Scientist: The target is a nuclear transport factor 2 family protein from Pseudomonadota: MDLVEQAKGYYRAYERHDRGFMEENLRPDFTFTSPFDDHIDRDAWWKRCWPKEPLHQKFDFVTVMQDGARVFVAYECTMHIPNATHPDAHFRNAELLTFEDGKLKSVEVFFGDPPRGLTRHEFAVQSGAA
The starting antibody Fv, numbered sequentially along each chain, is: VH: DVQLQESGPSLVKPSQTLSLTCSVTGDSISLYAISWIRKFPGNRLEYMGYVSLSGRTDYNPSLKSRISITRDTSKNQYYLDLNSVTTEDTATYYCANLFLSYWGQGTLVTVSA VL: DIVLTQSPATLSVTPGNSVSLSCRASQSIGLYLHWYQQKSHESPRLLIKAAKELESGIPSRFSGSGSGTDFTLSINSVETEDFGMYFCQQDFEFPYTFGGGTKLEIK

A model of the two together, with the target as the first chain:
């Protein structure tokens, strides 16, 4: 199983607002961890982390490296934030994706700096992550 | 109040390199991912490629051997180089943000002997 | 590459009447279809993003609909400032592509 391509598919699903991909490819026992969320379950993840409306966003991968059942992803993202004073926001994150039985078991997010001109909290609110 | 402006020669000879500059002004936060688009005679638009804030690029495969998009963030300028041009490269060239919601005014480049 | 086919190529309309412009994609692109207006000697202007979201500052007589492969731009009660070229554009899959355009002429 090529988990690098599956990991990239997770980010393409965000770009394309592809709920069906996520419904098929996240395990029932999926957990999500970030500086704001500690092992939240799949239902909480849908509510807190999945955008309610399509977002204009583009992921550019810095690196995607598989280590066994885990894939480390470092990326840059350009995102349109409605009503922002600038046309586009730019940020970087690193994420660790863990797979089990060919599906995504967990994601842990390590935040880079928020987009220029925004605090972490302003970015979370403006991007619709709340 | 963000402004994009293309500049460069309006006439280029076949086999030469077409070089254009996109200058971004009017914004104290000056980090953009910039796209280049061209419009041929007859109203056909072609997305050429982009450069990200970190300098990563993605190019239309139809141009990949001939195109280079670069930047100088200290000058807030972005550059298009298109090598080995022919008369088929005659077009109006635009720079824009990645999502194409802000466009420059465009500059007509004619490729002629 | 994803081909976007716009029809009709030219549409003549009397101001005050409503029109619809078609854009058909060669494969499903979800909602990642955007509409632009370009008047003579001007740059393209974004009208509708994500098939149906009206861009800030665009008159409400413009609207968009559709998903997947079939998309429509509608102009309710066309005004004289509306004539010009209209393009659809997809950013579902790189390279991004544009439709061939529809010319809206005032009859």
């Amino acid at each position: 199983m090529d988990l690098v391509e599956q990991a990239k598919g997770y980010y393409r699903a965000y770009e394309r607002h592809d709920r069906g991909f996520m419904e098929e490819n996240l395990r029932p026992d999926f957990t999500f961890t970030s500086p704001f969320d500690d092992h939240i379950d799949r239902d909480a993840w849908w509510k807190r982390c999945w955008p309610k409306e399509p977002l204009h966003q583009k992921f550019d991968f810095v690196t995607v490296m598989q280590d066994g059942a885990r894939v480390f992803v470092a990326y840059e993202c350009t995102m349109h934030i409605p009503n922002a004073t600038h046309p586009d926001a730019h940020f970087r994150n690193a994420e660790l994706l863990t797979f089990e039985d060919g599906k995504l078991k967990s994601v842990e997010v390590f935040f880079g700096d928020p987009p220029r001109g925004l605090t972490r909290h302003e970015f979370a609110v403006q991007s619709g992550a709340a | 109040d963000v402004q994009l402006q293309e500049s460069g020669p309006s006439l280029v000879k076949p086999s030469q390199t077409l070089s254009l500059t996109c200058s971004v002004t009017g914004d104290s936060i000056s980090l953009y991912a910039i796209s280049w688009i061209r419009k041929f005679p007859g109203n056909r638009l072609e997305y050429m490629g982009y450069v990200s804030l970190s300098g990563r690029t993605d190019y239309n495969p139809s141009l990949k051997s001939r195109i280079s998009i670069t930047r100088d963030t200290s000058k807030n300028q972005y550059y298009l180089d298109l090598n080995s041009v022919t008369t088929e490269d005659t077009a109006t060239y635009y720079c824009a943000n990645l999502f194409l919601s802000y466009w420059g005014q465009g500059t007509l480049v004619t490729v002629s002997a | 590459d994803i081909v976007l086919t716009q029809s009709p190529a030219t549409l003549s309309v009397t101001p005050g009447n409503s029109v619809s412009l078609s854009c058909r994609a060669s494969q499903s692109i979800g909602l990642y279809l955007h509409w632009y207006q370009q008047k003579s000697h001007e740059s393209p202007r974004l009208l509708i993003k994500a098939a149906k979201e009206l861009e800030s500052g665009i008159p409400s007589r413009f609207s968009g609909s559709g998903s997947g492969t079939d998309f429509t731009l509608s102009i309710n009660s066309v005004e004289t400032e509306d004539f010009g070229m209209y393009f659809c554009q997809q950013d579902f899959e790189f390279p991004y592509t544009f439709g061939g355009g529809t010319k809206l002429e005032i009859k």
How does it sit?

Colleague: It has no reliable placement on the target. All structures and outcomes here are computed predictions and may not reflect real binding. Each mutant is compared with the template, the best design so far.

Scientist: What about heavy L31->P, heavy Y102->W and light Y32->F?

Colleague: That mutant is predicted to weaken binding. Neither design settles into a pose, so contacts cannot say why.

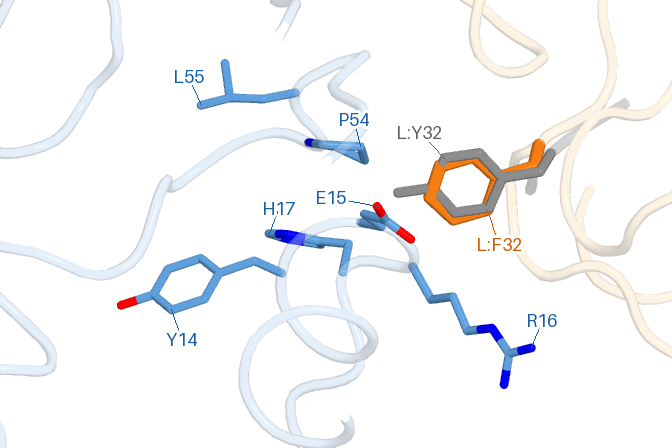
Light Y32->F near target R16 and H17, with the old side chain gray, the new orange and target residues blue. Dashes in these pictures mark polar contacts in a single prediction; some don't hold up in repeat predictions, and the text doesn't count them.

Scientist: And heavy L53->N with light Y32->Q and F92->Q?

Colleague: It comes out behind in the prediction. Three greasy or aromatic side chains become polar amides, and the placement stays uncertain.

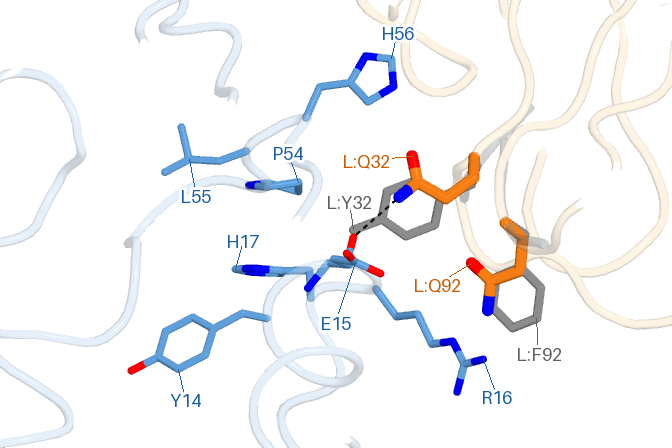
Light Y32->Q and F92->Q with target R16, P54 and H56.

Scientist: Just heavy L31->P and light Y32->F?

Colleague: The pair is expected to reduce affinity even without the tryptophan. There is still no dependable interface to inspect.

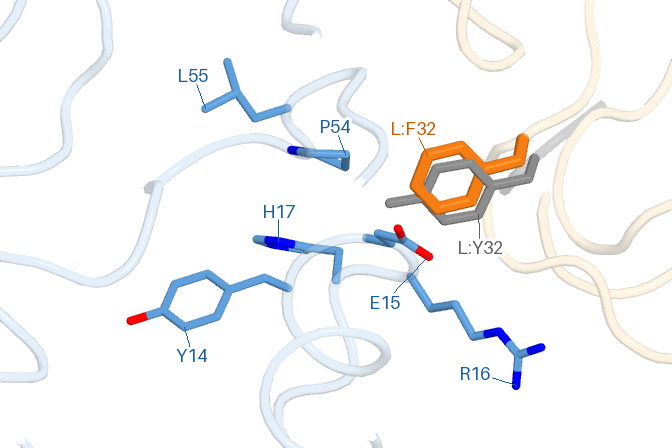
Light Y32->F with target E15, R16 and P54.

Scientist: How about heavy A33->H, Y50->E and F99->S?

Colleague: Together they are predicted to weaken binding. Two aromatic rings go, no clear pose appears, and the starting design remains the template.

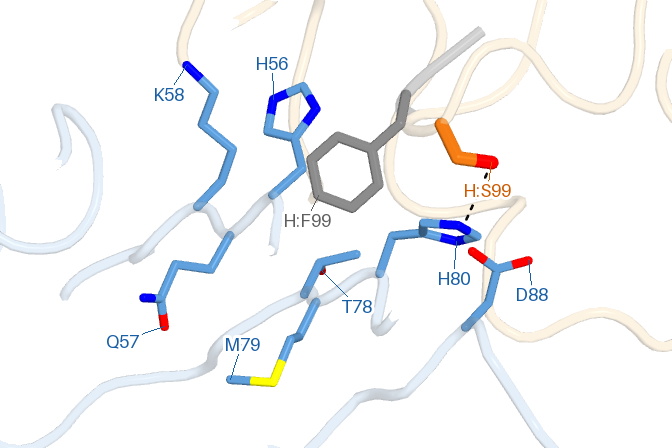
Heavy F99->S with target H56, T78 and H80.

Scientist: Light Y32->L alone?

Colleague: This swap is expected to enhance affinity and gives a new template. A pose emerges, with the CDR-L1 leucine against R16 on a target helix. A compact nonpolar group may fit along arginine's hydrocarbon stem better than a ring does.

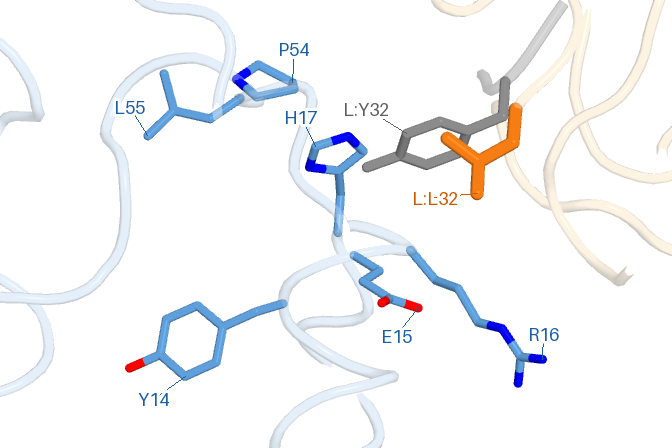
Light Y32->L beside target R16 and H17.

Scientist: Next, heavy S30->R, heavy F99->L and light L32->D?

Colleague: They come out far behind in the prediction, and the pose dissolves. Heavy S30 only grazes target H86, but F99 in CDR-H3 lies across target H56, Q57, T78, M79, H80 and D88. Shrinking that ring or putting a charge at light 32 could each cost packing.

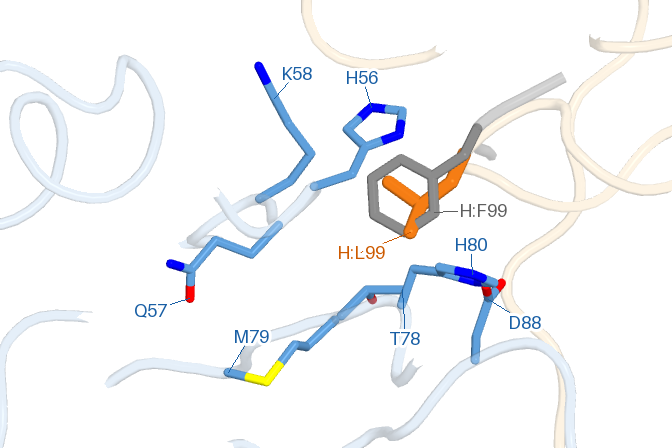
Heavy F99->L with target H56, Q57, T78 and H80.

Scientist: What do heavy R56->I and light F92->Y do?

Colleague: They are predicted to strengthen binding, so both are kept. In CDR-H2, isoleucine retains arginine's contact with target V62 and adds D60, plausibly lying well against that strand. Light 92 keeps its packing and backbone hydrogen bond to target R16, while light E93 gains a salt bridge there. Heavy N97 and F99 lose target D88.

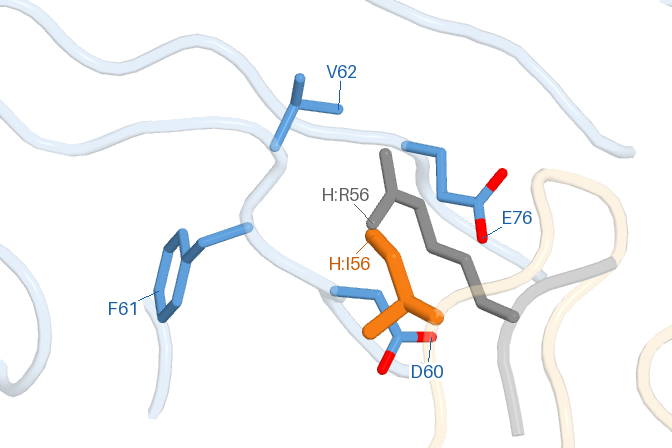
Heavy R56->I with target D60, V62 and E76.

Scientist: Heavy Y32->F and F99->I, plus light Y92->N?

Colleague: Expect a large reduction in affinity, with no reliable pose. Heavy Y32 rests on target D88, heavy F99 on its broad patch and light Y92 on target R16. Losing two of those rings may matter, though the swaps aren't separated.

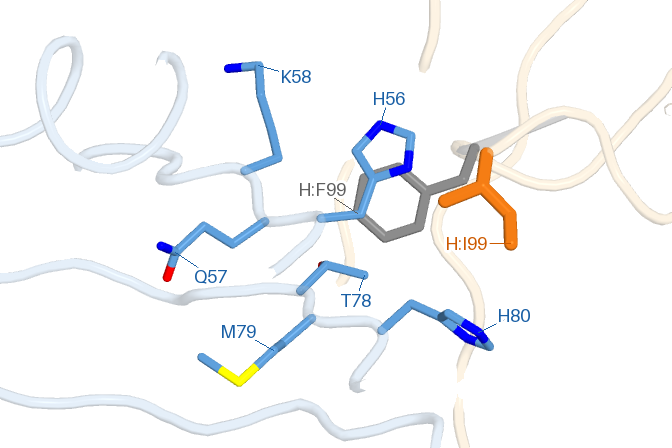
Heavy F99->I, laid onto the earlier design's pose, with target H56, K58 and H80.

Scientist: And heavy L31->Y, Y50->W and L53->F?

Colleague: Binding is predicted to weaken greatly. Heavy Y31 newly reaches target H90 and R116, and F53 adds target E76. But W50 lacks tyrosine's hydrogen bonds to target K58 and D60, and contacts slip at heavy 32, 56 and 99. Added bulk apparently doesn't compensate.

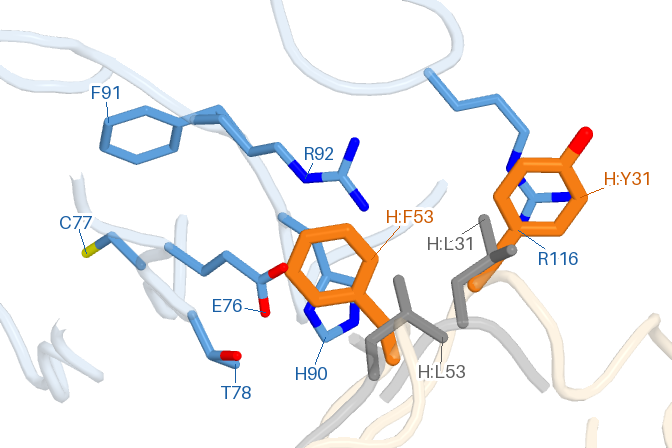
Heavy L53->F and L31->Y with target E76, H90 and R116.

Scientist: Heavy Y50->F by itself?

Colleague: It comes out far behind in the prediction, without a settled pose. Only the hydroxyl is removed, so its hydrogen bonds to target K58 and D60, charged neighbors on one strand, probably anchor CDR-H2.

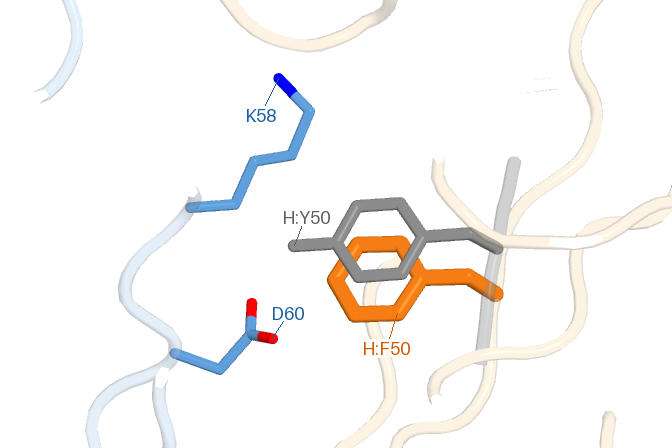
Heavy Y50->F with target K58 and D60.

Scientist: What about heavy L31->I, L53->P and S101->Y?

Colleague: This mutant is expected to enhance affinity and becomes the template. Positions 31 and 101 go from no steady contact to I31 touching target D88, H90 and R116, and Y101 hydrogen-bonding to target H56 and leaning on H80. Heavy P53 keeps target H90, and heavy Y102 gains a hydrogen bond to target D88. These gains seem to outweigh losses, including light K49's bond to target H80.

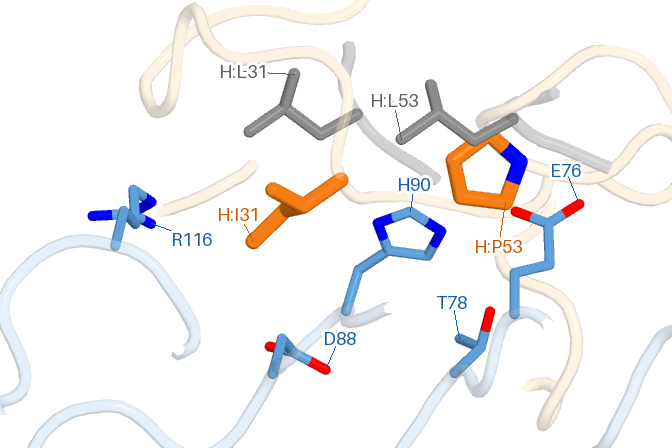
Heavy L53->P and L31->I with target D88, H90 and R116.

Scientist: Then heavy I29->P, Y50->G and Y102->G?

Colleague: A sharp weakening of binding is predicted, and the placement is lost. Glycine cannot supply the tyrosines' hydrogen bonds to target D60 and D88, and proline may disturb heavy 29's packing on target R116.

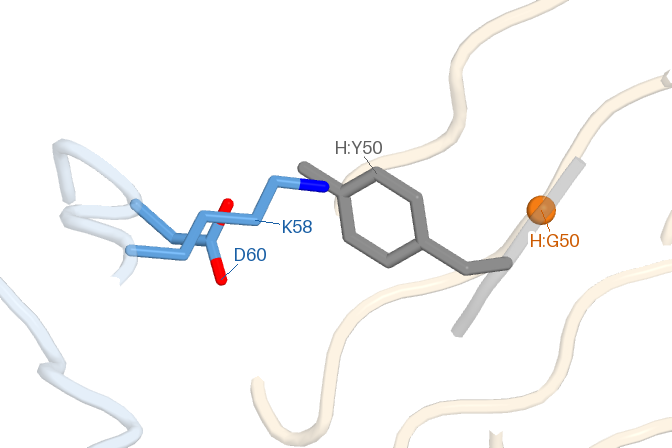
Heavy Y50->G with target K58 and D60.

Scientist: Heavy I56->V with light E53->P and E93->T?

Colleague: They come out about level in the prediction, so the template stays. Valine still covers target D60, light 53 loses only a glancing touch on target P54, and threonine replaces the salt bridge to target R16 with a hydrogen bond. That bridge looks dispensable.

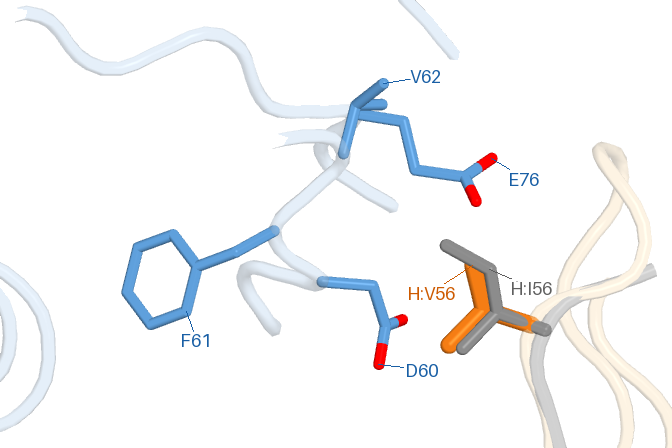
Heavy I56->V with target D60 and V62.

Scientist: Light H34->Y and A50->N?

Colleague: The pair comes out ahead in the prediction and is carried forward. Tyrosine keeps histidine's hydrogen bond to target H56, and its larger ring also packs against that loop residue. Asparagine just brushes target H17 and P54, where alanine has no steady contact. Better filling of this region may explain the gain.

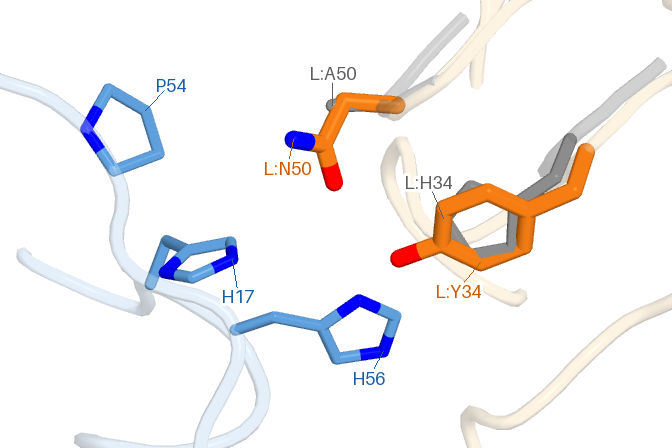
Light H34->Y and A50->N with target H17, P54 and H56.

Scientist: How do heavy Y50->W and light Y92->W fare?

Colleague: They are expected to reduce affinity. Light W92 holds target R16 as before. Heavy W50 packs on target K58 and D60 but loses the hydrogen bond to D60, while heavy P53 and S54 lose contacts with target E76. The bigger ring may displace CDR-H2.

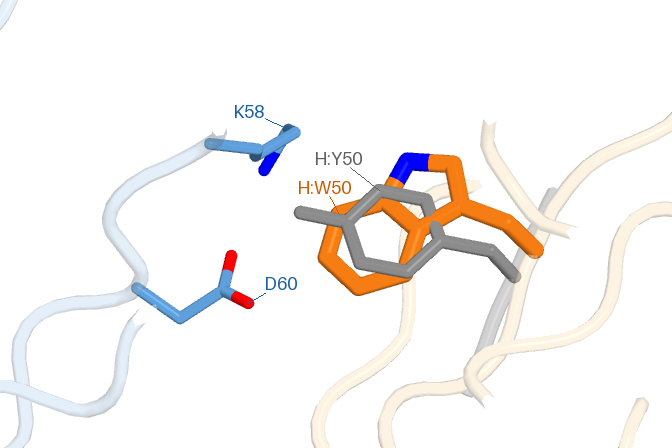
Heavy Y50->W with target K58 and D60.

Scientist: And heavy I31->L, S52->T and S54->G?

Colleague: This mutant is predicted to strengthen binding and takes over as template. The restored leucine touches target H90 as well as R116. Threonine keeps serine's hydrogen bond to target E76 and adds packing on D60. Glycine gives up a side-chain bond to E76 but keeps the backbone one, and heavy I56 gains target V62 and E76, suggesting a snugger loop.

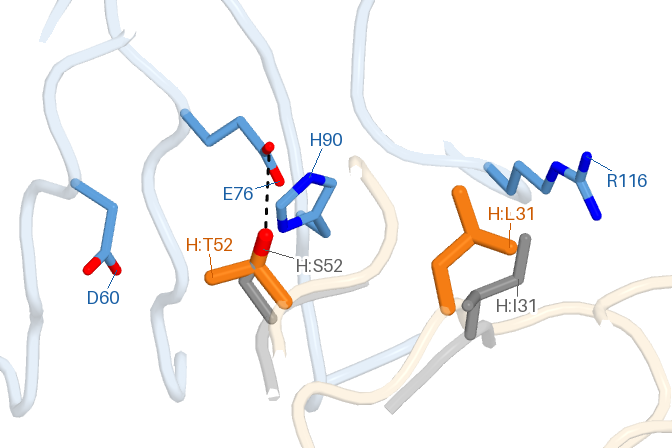
Heavy I31->L and S52->T with target D60, E76, H90 and R116.

Scientist: Which design is best overall?

Colleague: That last one, far ahead of the start in the prediction and confidently placed: VH: DVQLQESGPSLVKPSQTLSLTCSVTGDSISLYAISWIRKFPGNRLEYMGYVTPGGITDYNPSLKSRISITRDTSKNQYYLDLNSVTTEDTATYYCANLFLYYWGQGTLVTVSA VL: DIVLTQSPATLSVTPGNSVSLSCRASQSIGLLLYWYQQKSHESPRLLIKNAKELESGIPSRFSGSGSGTDFTLSINSVETEDFGMYFCQQDYEFPYTFGGGTKLEIK

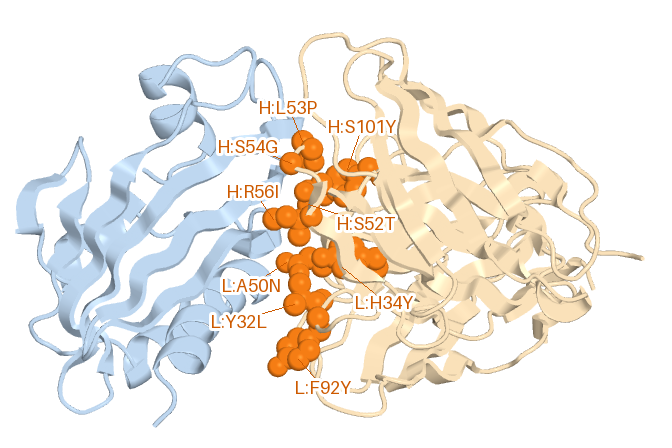
The final complex, target pale blue and binder pale orange, with side chains that differ from the start as orange spheres.

Scientist: So what does this target want?

Colleague: The predictions favor a tyrosine at heavy 50, hydrogen-bonding to target K58 and D60, and a compact CDR-H2, with T52 and the G54 backbone bonding to target E76 and I56 covering V62. They favor aromatics around target H56 and H80, from heavy F99, heavy Y101 and light Y34, with heavy Y102 bonding to target D88. Aliphatic heavy I29 and L31 meet target R116, while light L32 and Y92 hold target R16.

Avoid removing the hydroxyl at heavy 50. Tryptophan there, smaller side chains at heavy 99 and polar ones at light 32 also look unfavorable, though they appear only alongside other swaps. The clearest single-swap evidence supports heavy Y50 and light L32.